Client: My target, a bacterial hydrogenase maturation factor, has a phenylalanine on one strand that both chains of my antibody Fv reach.

The target sequence: MCLAIPAKITEIKNDSLATVDILGVTRDIALDLTPNAGVGDFVLVHAGFAIEVVDPEYAQETIDLVKQFPELIGAELPSAEVSAREETLR

The starting design: VH: EVQLVQSGAEVKKPGESLKISCKGSGYGLDDLPIGWVRQMPGKGLEWMGMILLEFGFSRYSPSFQGQVTISADKSITTAYLQWSSLKASDTAMYYCARFVFTYWLDPRMPWGQGTLVTVSS VL: DIVMTQTPLSSPVTLGQPASISCRSSQSLVDSGGDIDLSWLQQRPGQPPRLLIYKASDRDSGVPDRFSGSGAGTDFTLKISRVEAEDVGVYYCMQNLNITVTFGGGTKVEIK

Co-folded model of the target and the binder:
């Protein structure tokens, strides 16, 4: 079972590009598949694209769990989540 | 090992349709975009667009928007590049490759061997 | 679109001597995470391209250390410290900022 880490949208750069925060790591992502996502929304990311807007309570609980137990960052991570884990472990 | 294997060379006439393929093998290929690149004879590389195989979502370079169709069959890890009506100016080598965006932990960028498409009367 | 401009178009080099290839982008390639979204590709005659350098200066696995990349912002350089016969080919810079891709026009390296 894989634990996906939601990314929080912190800035909308234009109609197809946003900046997200994943565990303190900043990344740019595309909004092509989630055009209605806005600042403060949590999204799942695949290959640099937001693929789904997720429930904010679920997203925050997942983030809190991972902060307590960083070993839960699993083998099937989206690219942004793997990069966030690497930077967190630095 | 991650590999991209493309369909064989094609000789076509103007007006004919064509669909060429790029089949991936190896672990993790479905996690990154597969893109198509054109190289006209003696010329440089041109990015045509990409597809997220898992989602069937395609994004096109503005120069190629409406000129080709990029599609996929995720059940066989295969991306396609398709023309409804070929022109002589479509004569080129076509490559597929895995591209990396925003995120460099896995920088692998395998390229297919290329598919030569020749369109002539 | 981000325009990538390479110089020179052709670089004839004496075997064992250095080669230097420049790439300029029309805008900064630094992304929001602070990474430089610039790569260098090598295309040997009759072969597909292959990745040499990513993030401006990081060598891909298996790339010899005679290849080095440098630069920041909009100006980038690929250096080959000692050109070998197998280094003949065309070198491309490539940007992947903002989930877009643009290639430079290419630089042909050849032995004179």

Consultant: That is Phe49. Numbering runs sequentially along each chain; H: and L: mark the heavy and light chains, and target residues have no prefix. All structures and outcomes here are computed rather than measured, so real binding may differ. Each round is compared with the baseline, the best design so far.

Client: With H: phenylalanine 55 to histidine, does the binder become less sticky?

Consultant: No, it is predicted to be equally sticky, so the baseline stays. This CDR-H2 ring keeps Ile51 and trades His46 for Leu33, while L:Ile99 loses Gly48. A more polar ring seems tolerated.

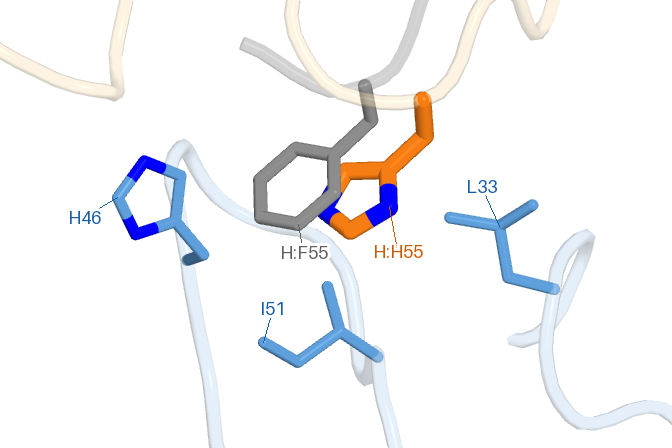
H: phenylalanine 55 (gray) to histidine (orange), with target Leu33, His46 and Ile51 in blue. Dashes in these pictures mark polar contacts in a single prediction; some don't hold up in repeat predictions, and the text doesn't count them.

Client: Does L: glycine 33 to tyrosine make a better or a worse binder?

Consultant: A worse one, by prediction. The CDR-L1 glycine only grazes Thr26 and Arg27, and the variant cannot be placed reliably. Perhaps the loop needs glycine's flexibility or small size.

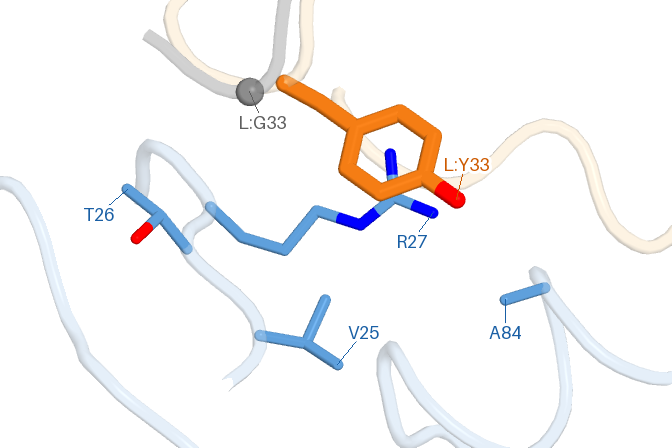
L: glycine 33 to tyrosine, near target Thr26 and Arg27.

Client: What does H: leucine 32 to isoleucine do to the strength of the complex?

Consultant: Nothing notable is expected. Leucine in CDR-H1 rests against Ala47, while isoleucine has no lasting contact, suggesting that this packing contributes little.

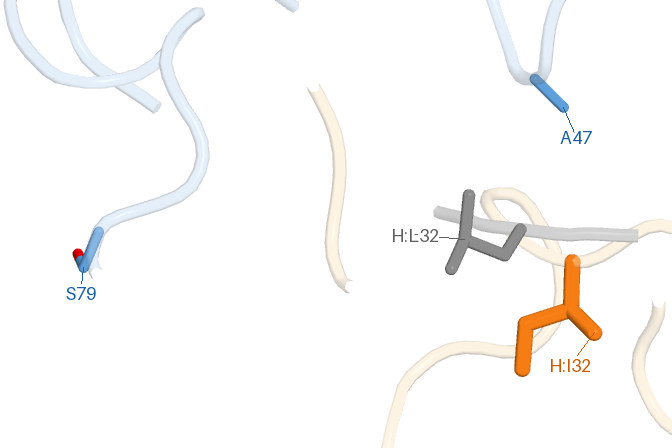
H: leucine 32 to isoleucine, with target Ala47 and Ser79.

Client: Is the binder less sticky with L: serine 32 to methionine?

Consultant: Yes, less sticky in the prediction. This CDR-L1 serine hydrogen bonds to Lys13 and Asp28. Methionine yields no dependable pose, plausibly because it lacks the hydroxyl those charged partners suit.

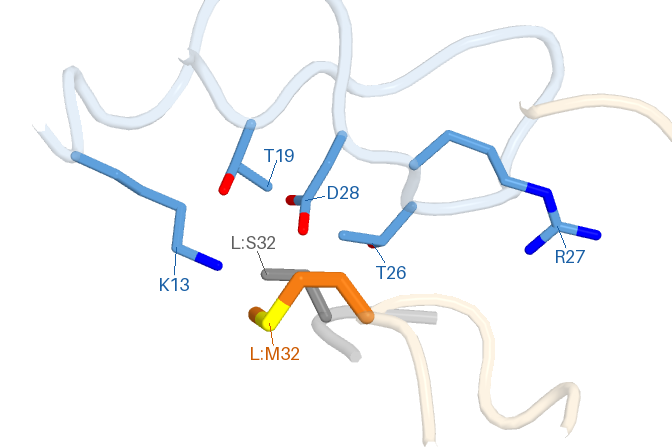
L: serine 32 to methionine, beside target Lys13 and Asp28.

Client: Is H: phenylalanine 57 to isoleucine for better or worse?

Consultant: Worse, as modelled. The CDR-H2 ring lies against Asp32, Leu33 and Phe49. With isoleucine the arrangement is uncertain; a branched side chain may be a poor substitute for that broad, flat face.

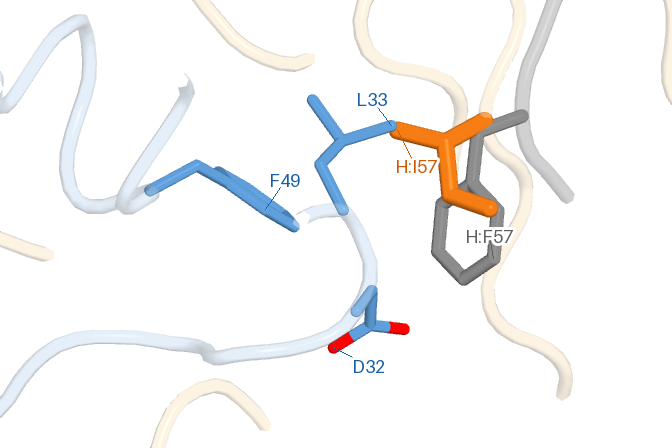
H: phenylalanine 57 to isoleucine, with target Asp32, Leu33 and Phe49.

Client: How does H: leucine 52 to phenylalanine affect the complex?

Consultant: It is predicted to weaken it. Leucine in CDR-H2 meets Phe49, and the variant has no trustworthy pose. Both side chains are hydrophobic, so shape probably matters.

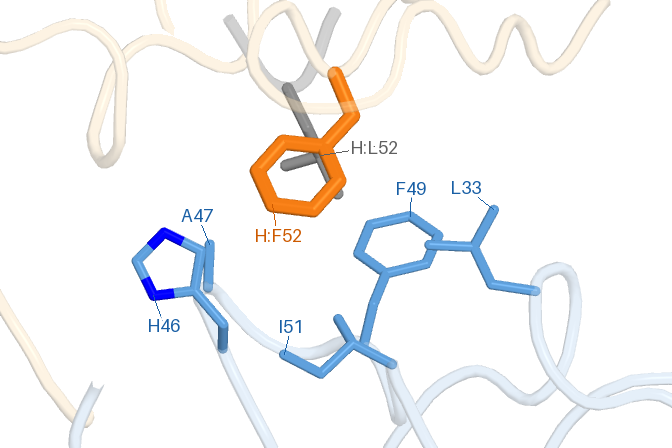
H: leucine 52 to phenylalanine, near target His46 and Phe49.

Client: With L: serine 32 to glutamine, does stickiness drop?

Consultant: Yes, it is expected to. Glutamine can form hydrogen bonds, but no reliable structure shows it taking over serine's bonds to Lys13 and Asp28. Together with methionine, this suggests the position needs a short side chain.

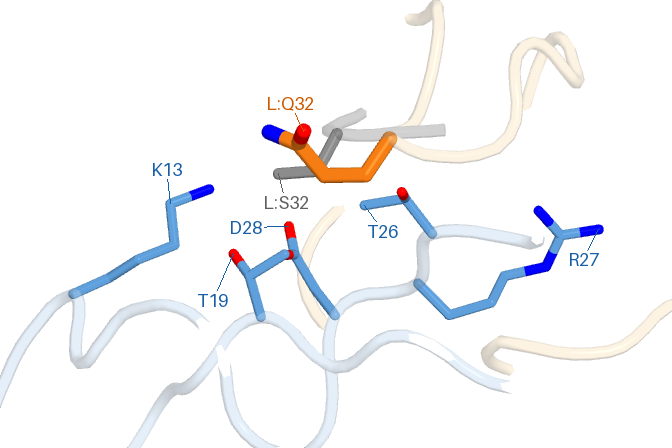
L: serine 32 to glutamine, with target Lys13, Thr19 and Asp28.

Client: Does L: isoleucine 99 to asparagine improve or worsen the binder?

Consultant: Neither; predicted binding stays comparable. Isoleucine in CDR-L3 touches Ile29, Ala30, Gly48 and Phe49, whereas asparagine keeps only Ala30 as the binder shifts. The contacts don't explain why that loss is tolerated.

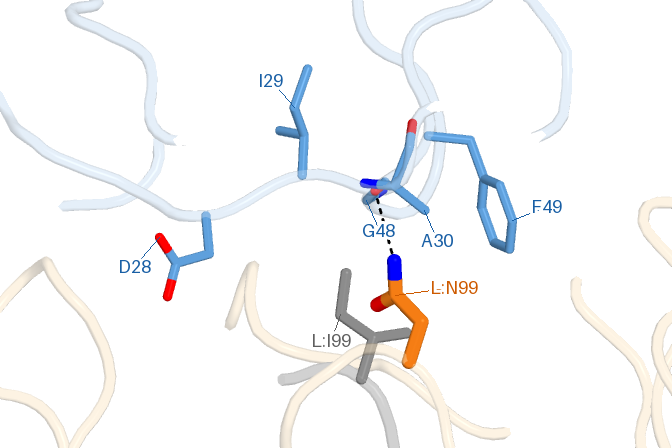
L: isoleucine 99 to asparagine, by target Ile29, Ala30, Gly48 and Phe49.

Client: What does L: aspartate 35 to phenylalanine do to binding strength?

Consultant: Nothing notable, as computed. CDR-L1 loses its salt bridge to Arg27, the ring finds no steady partner, the pose moves and L:Ile99 leaves Gly48. That bridge appears dispensable.

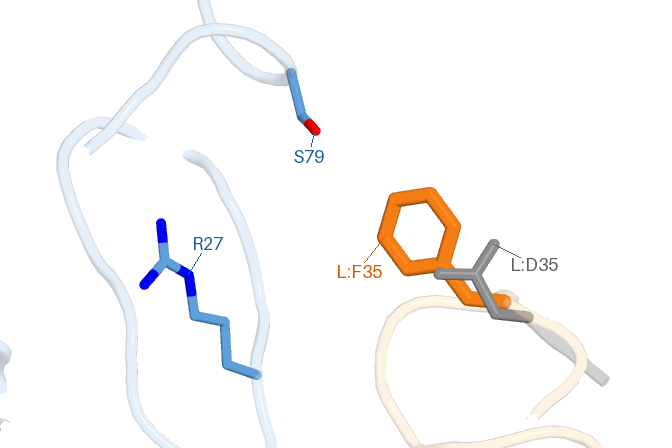
L: aspartate 35 to phenylalanine, with target Arg27 and Ser79.

Client: Does H: proline 33 to tyrosine leave the binder less sticky?

Consultant: Yes, by prediction. Proline in CDR-H1 sits against Ala47, and with tyrosine the binder's placement is doubtful. There may be too little room for a large ring.

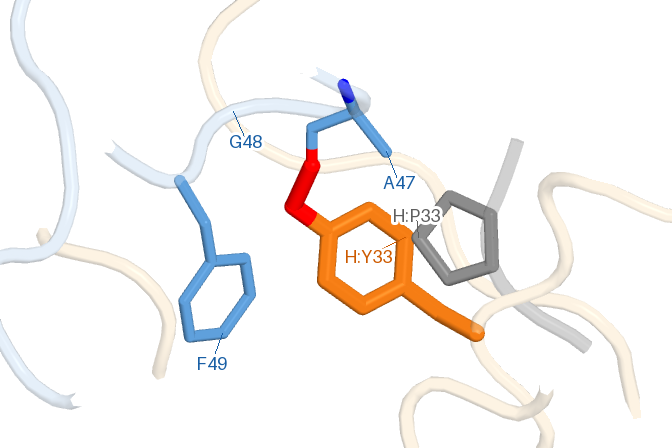
H: proline 33 to tyrosine, near target Ala47, Gly48 and Phe49.

Client: Is the binder better or worse with H: aspartate 30 to serine?

Consultant: Neither; it is modelled as comparable. The CDR-H1 aspartate hydrogen bonds to His46 through its backbone, while serine merely brushes that residue. Neither the bond nor the charge seems decisive.

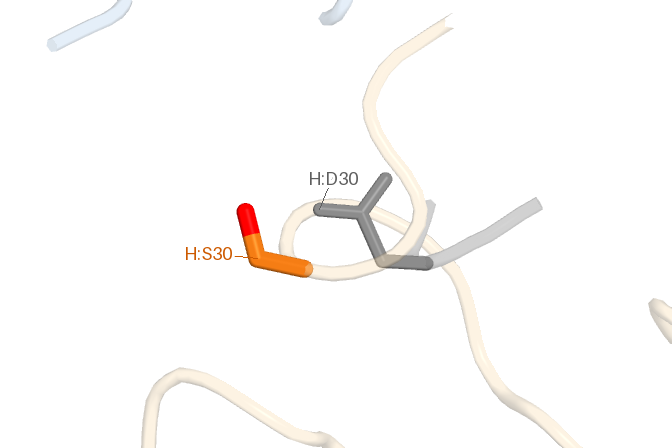
H: aspartate 30 to serine, with no target residue close enough to draw.

Client: What happens to the complex with H: leucine 52 to glutamine?

Consultant: It is expected to weaken. Leucine's packing against Phe49 gives way to an uncertain pose. Since both a polar amide and a larger ring fare worse, the spot probably favors a hydrophobic side chain of leucine's size.

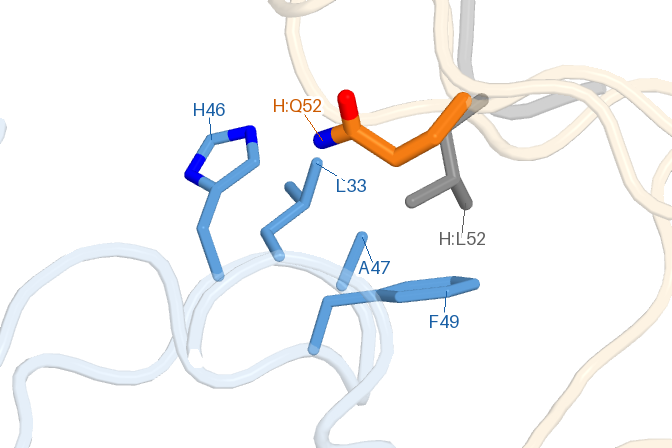
H: leucine 52 to glutamine, with target His46, Ala47 and Phe49.

Client: With H: threonine 102 to aspartate, is the binder less sticky?

Consultant: No, it is predicted to be stickier, and this becomes the baseline. Threonine in CDR-H3 only skims Arg27, Asp28 and Gly48. Aspartate settles against Ala47 and hydrogen bonds to its backbone. A carboxylate is a good acceptor for a backbone NH, which may explain the gain.

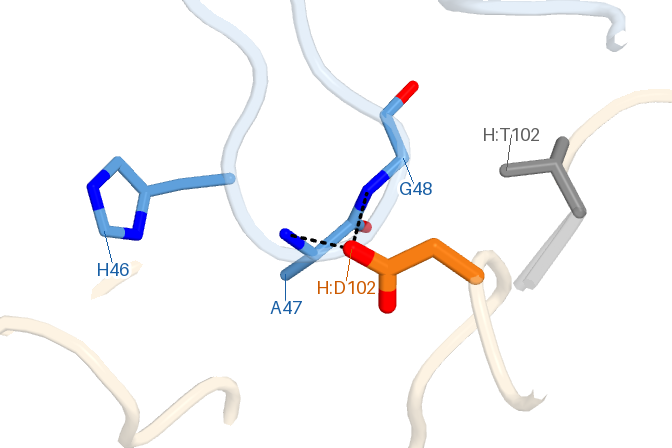
H: threonine 102 to aspartate, near target Ala47, with the old binder laid onto the new pose.

Client: On that baseline, does L: isoleucine 99 to phenylalanine make a better or a worse binder?

Consultant: A better one, as modelled, and the replacement is kept. The ring retains Ala30, Gly48 and Phe49 and adds Leu17, Asp28 and Ile29. As the pose adjusts, L:Ser32 gains a hydrogen bond to Thr19, H:Arg59 leaves Phe49, and L:Asp35 loses its bridge to Arg27. The ring probably fills space that neither isoleucine nor asparagine can.

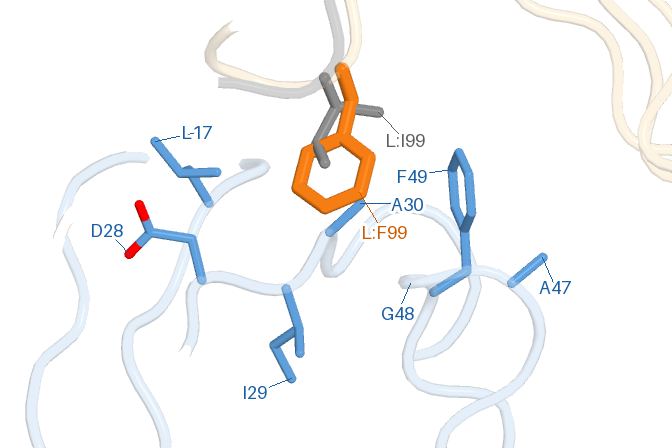
L: isoleucine 99 to phenylalanine, among target Leu17, Ile29 and Phe49, with the old binder overlaid on the new pose.

Client: What does H: phenylalanine 55 to arginine do to the strength of the complex?

Consultant: Nothing notable is predicted, so phenylalanine stays. Arginine keeps Leu33 and Ile51 but loses His46 in a shifted pose. Its long carbon stem may supply enough packing, as histidine's ring seems to.

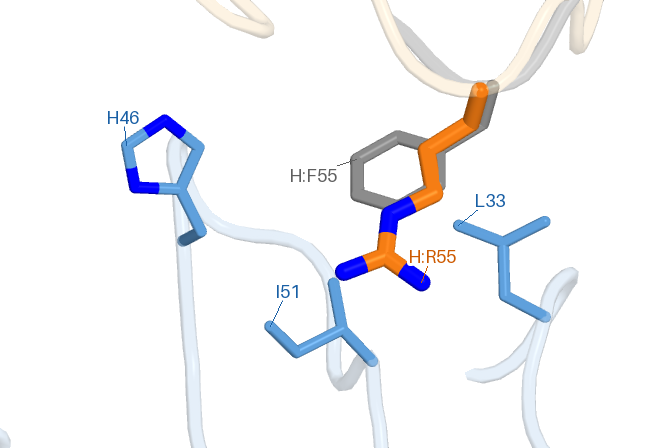
H: phenylalanine 55 to arginine, with target Leu33, His46 and Ile51.

Client: Does H: proline 33 to valine cost any stickiness?

Consultant: No, the binder is expected to become stickier, and valine is kept. Proline presses on Ala47, whereas valine only lightly meets Ala47 and Phe49, so its own contacts don't explain the gain. The binder moves, however, bringing H:Asp31 against Ala47 and H:Glu54 against His46. Valine may free the backbone without tyrosine's bulk.

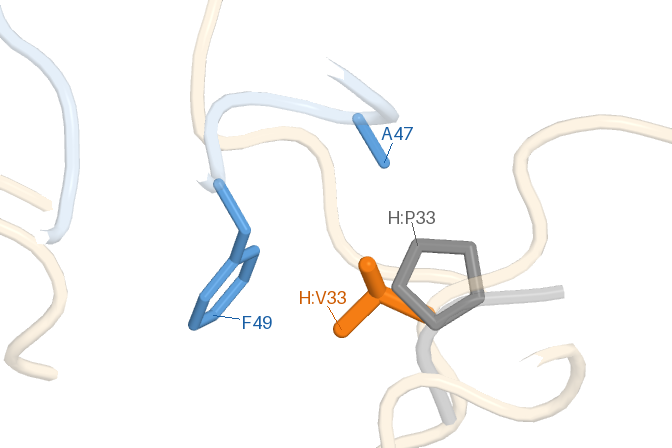
H: proline 33 to valine, beside target Ala47 and Phe49.

Client: Which design is best overall?

Consultant: The one combining H: threonine 102 to aspartate, L: isoleucine 99 to phenylalanine and H: proline 33 to valine. It is predicted to be far better than the start, with moderate confidence in its interface.

Its sequence: VH: EVQLVQSGAEVKKPGESLKISCKGSGYGLDDLVIGWVRQMPGKGLEWMGMILLEFGFSRYSPSFQGQVTISADKSITTAYLQWSSLKASDTAMYYCARFVFDYWLDPRMPWGQGTLVTVSS VL: DIVMTQTPLSSPVTLGQPASISCRSSQSLVDSGGDIDLSWLQQRPGQPPRLLIYKASDRDSGVPDRFSGSGAGTDFTLKISRVEAEDVGVYYCMQNLNFTVTFGGGTKVEIK

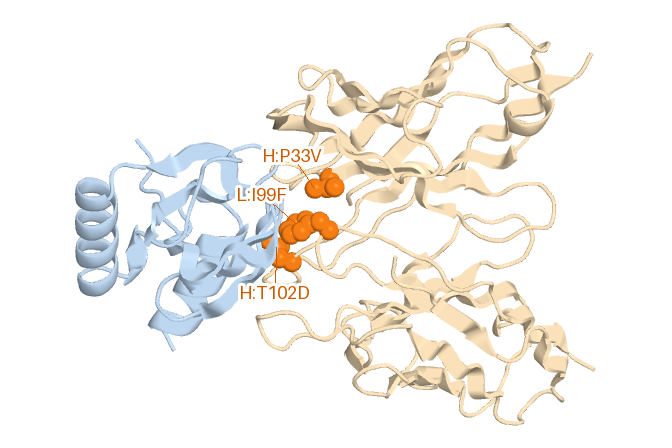
The whole final complex, with the target pale blue, the binder pale orange and side chains that differ from the start as orange spheres.

Client: So what does this target want from a binder?

Consultant: The predictions favor a fitted hydrophobic surround for Phe49: leucine at H:52 and aromatic rings at H:57 and L:99. They also favor a small hydrogen bonding serine at L:32, facing Lys13, Thr19 and Asp28, and compact valine at H:33. Aspartate is preferred at H:102, although its bond to Ala47 is not evident in the final model. There, H:Met50 also meets Phe49, H:Arg59 pairs with Asp32, H:Trp104 lies on Arg27 and H:Leu105 rests on the helix around Val82, but no round tests them.

H:30, H:32, H:55 and L:35 tolerate the replacements tried. The predictions argue against tyrosine at H:33 or L:33, long side chains at L:32, a bulkier or polar residue at H:52, and losing the ring at H:57.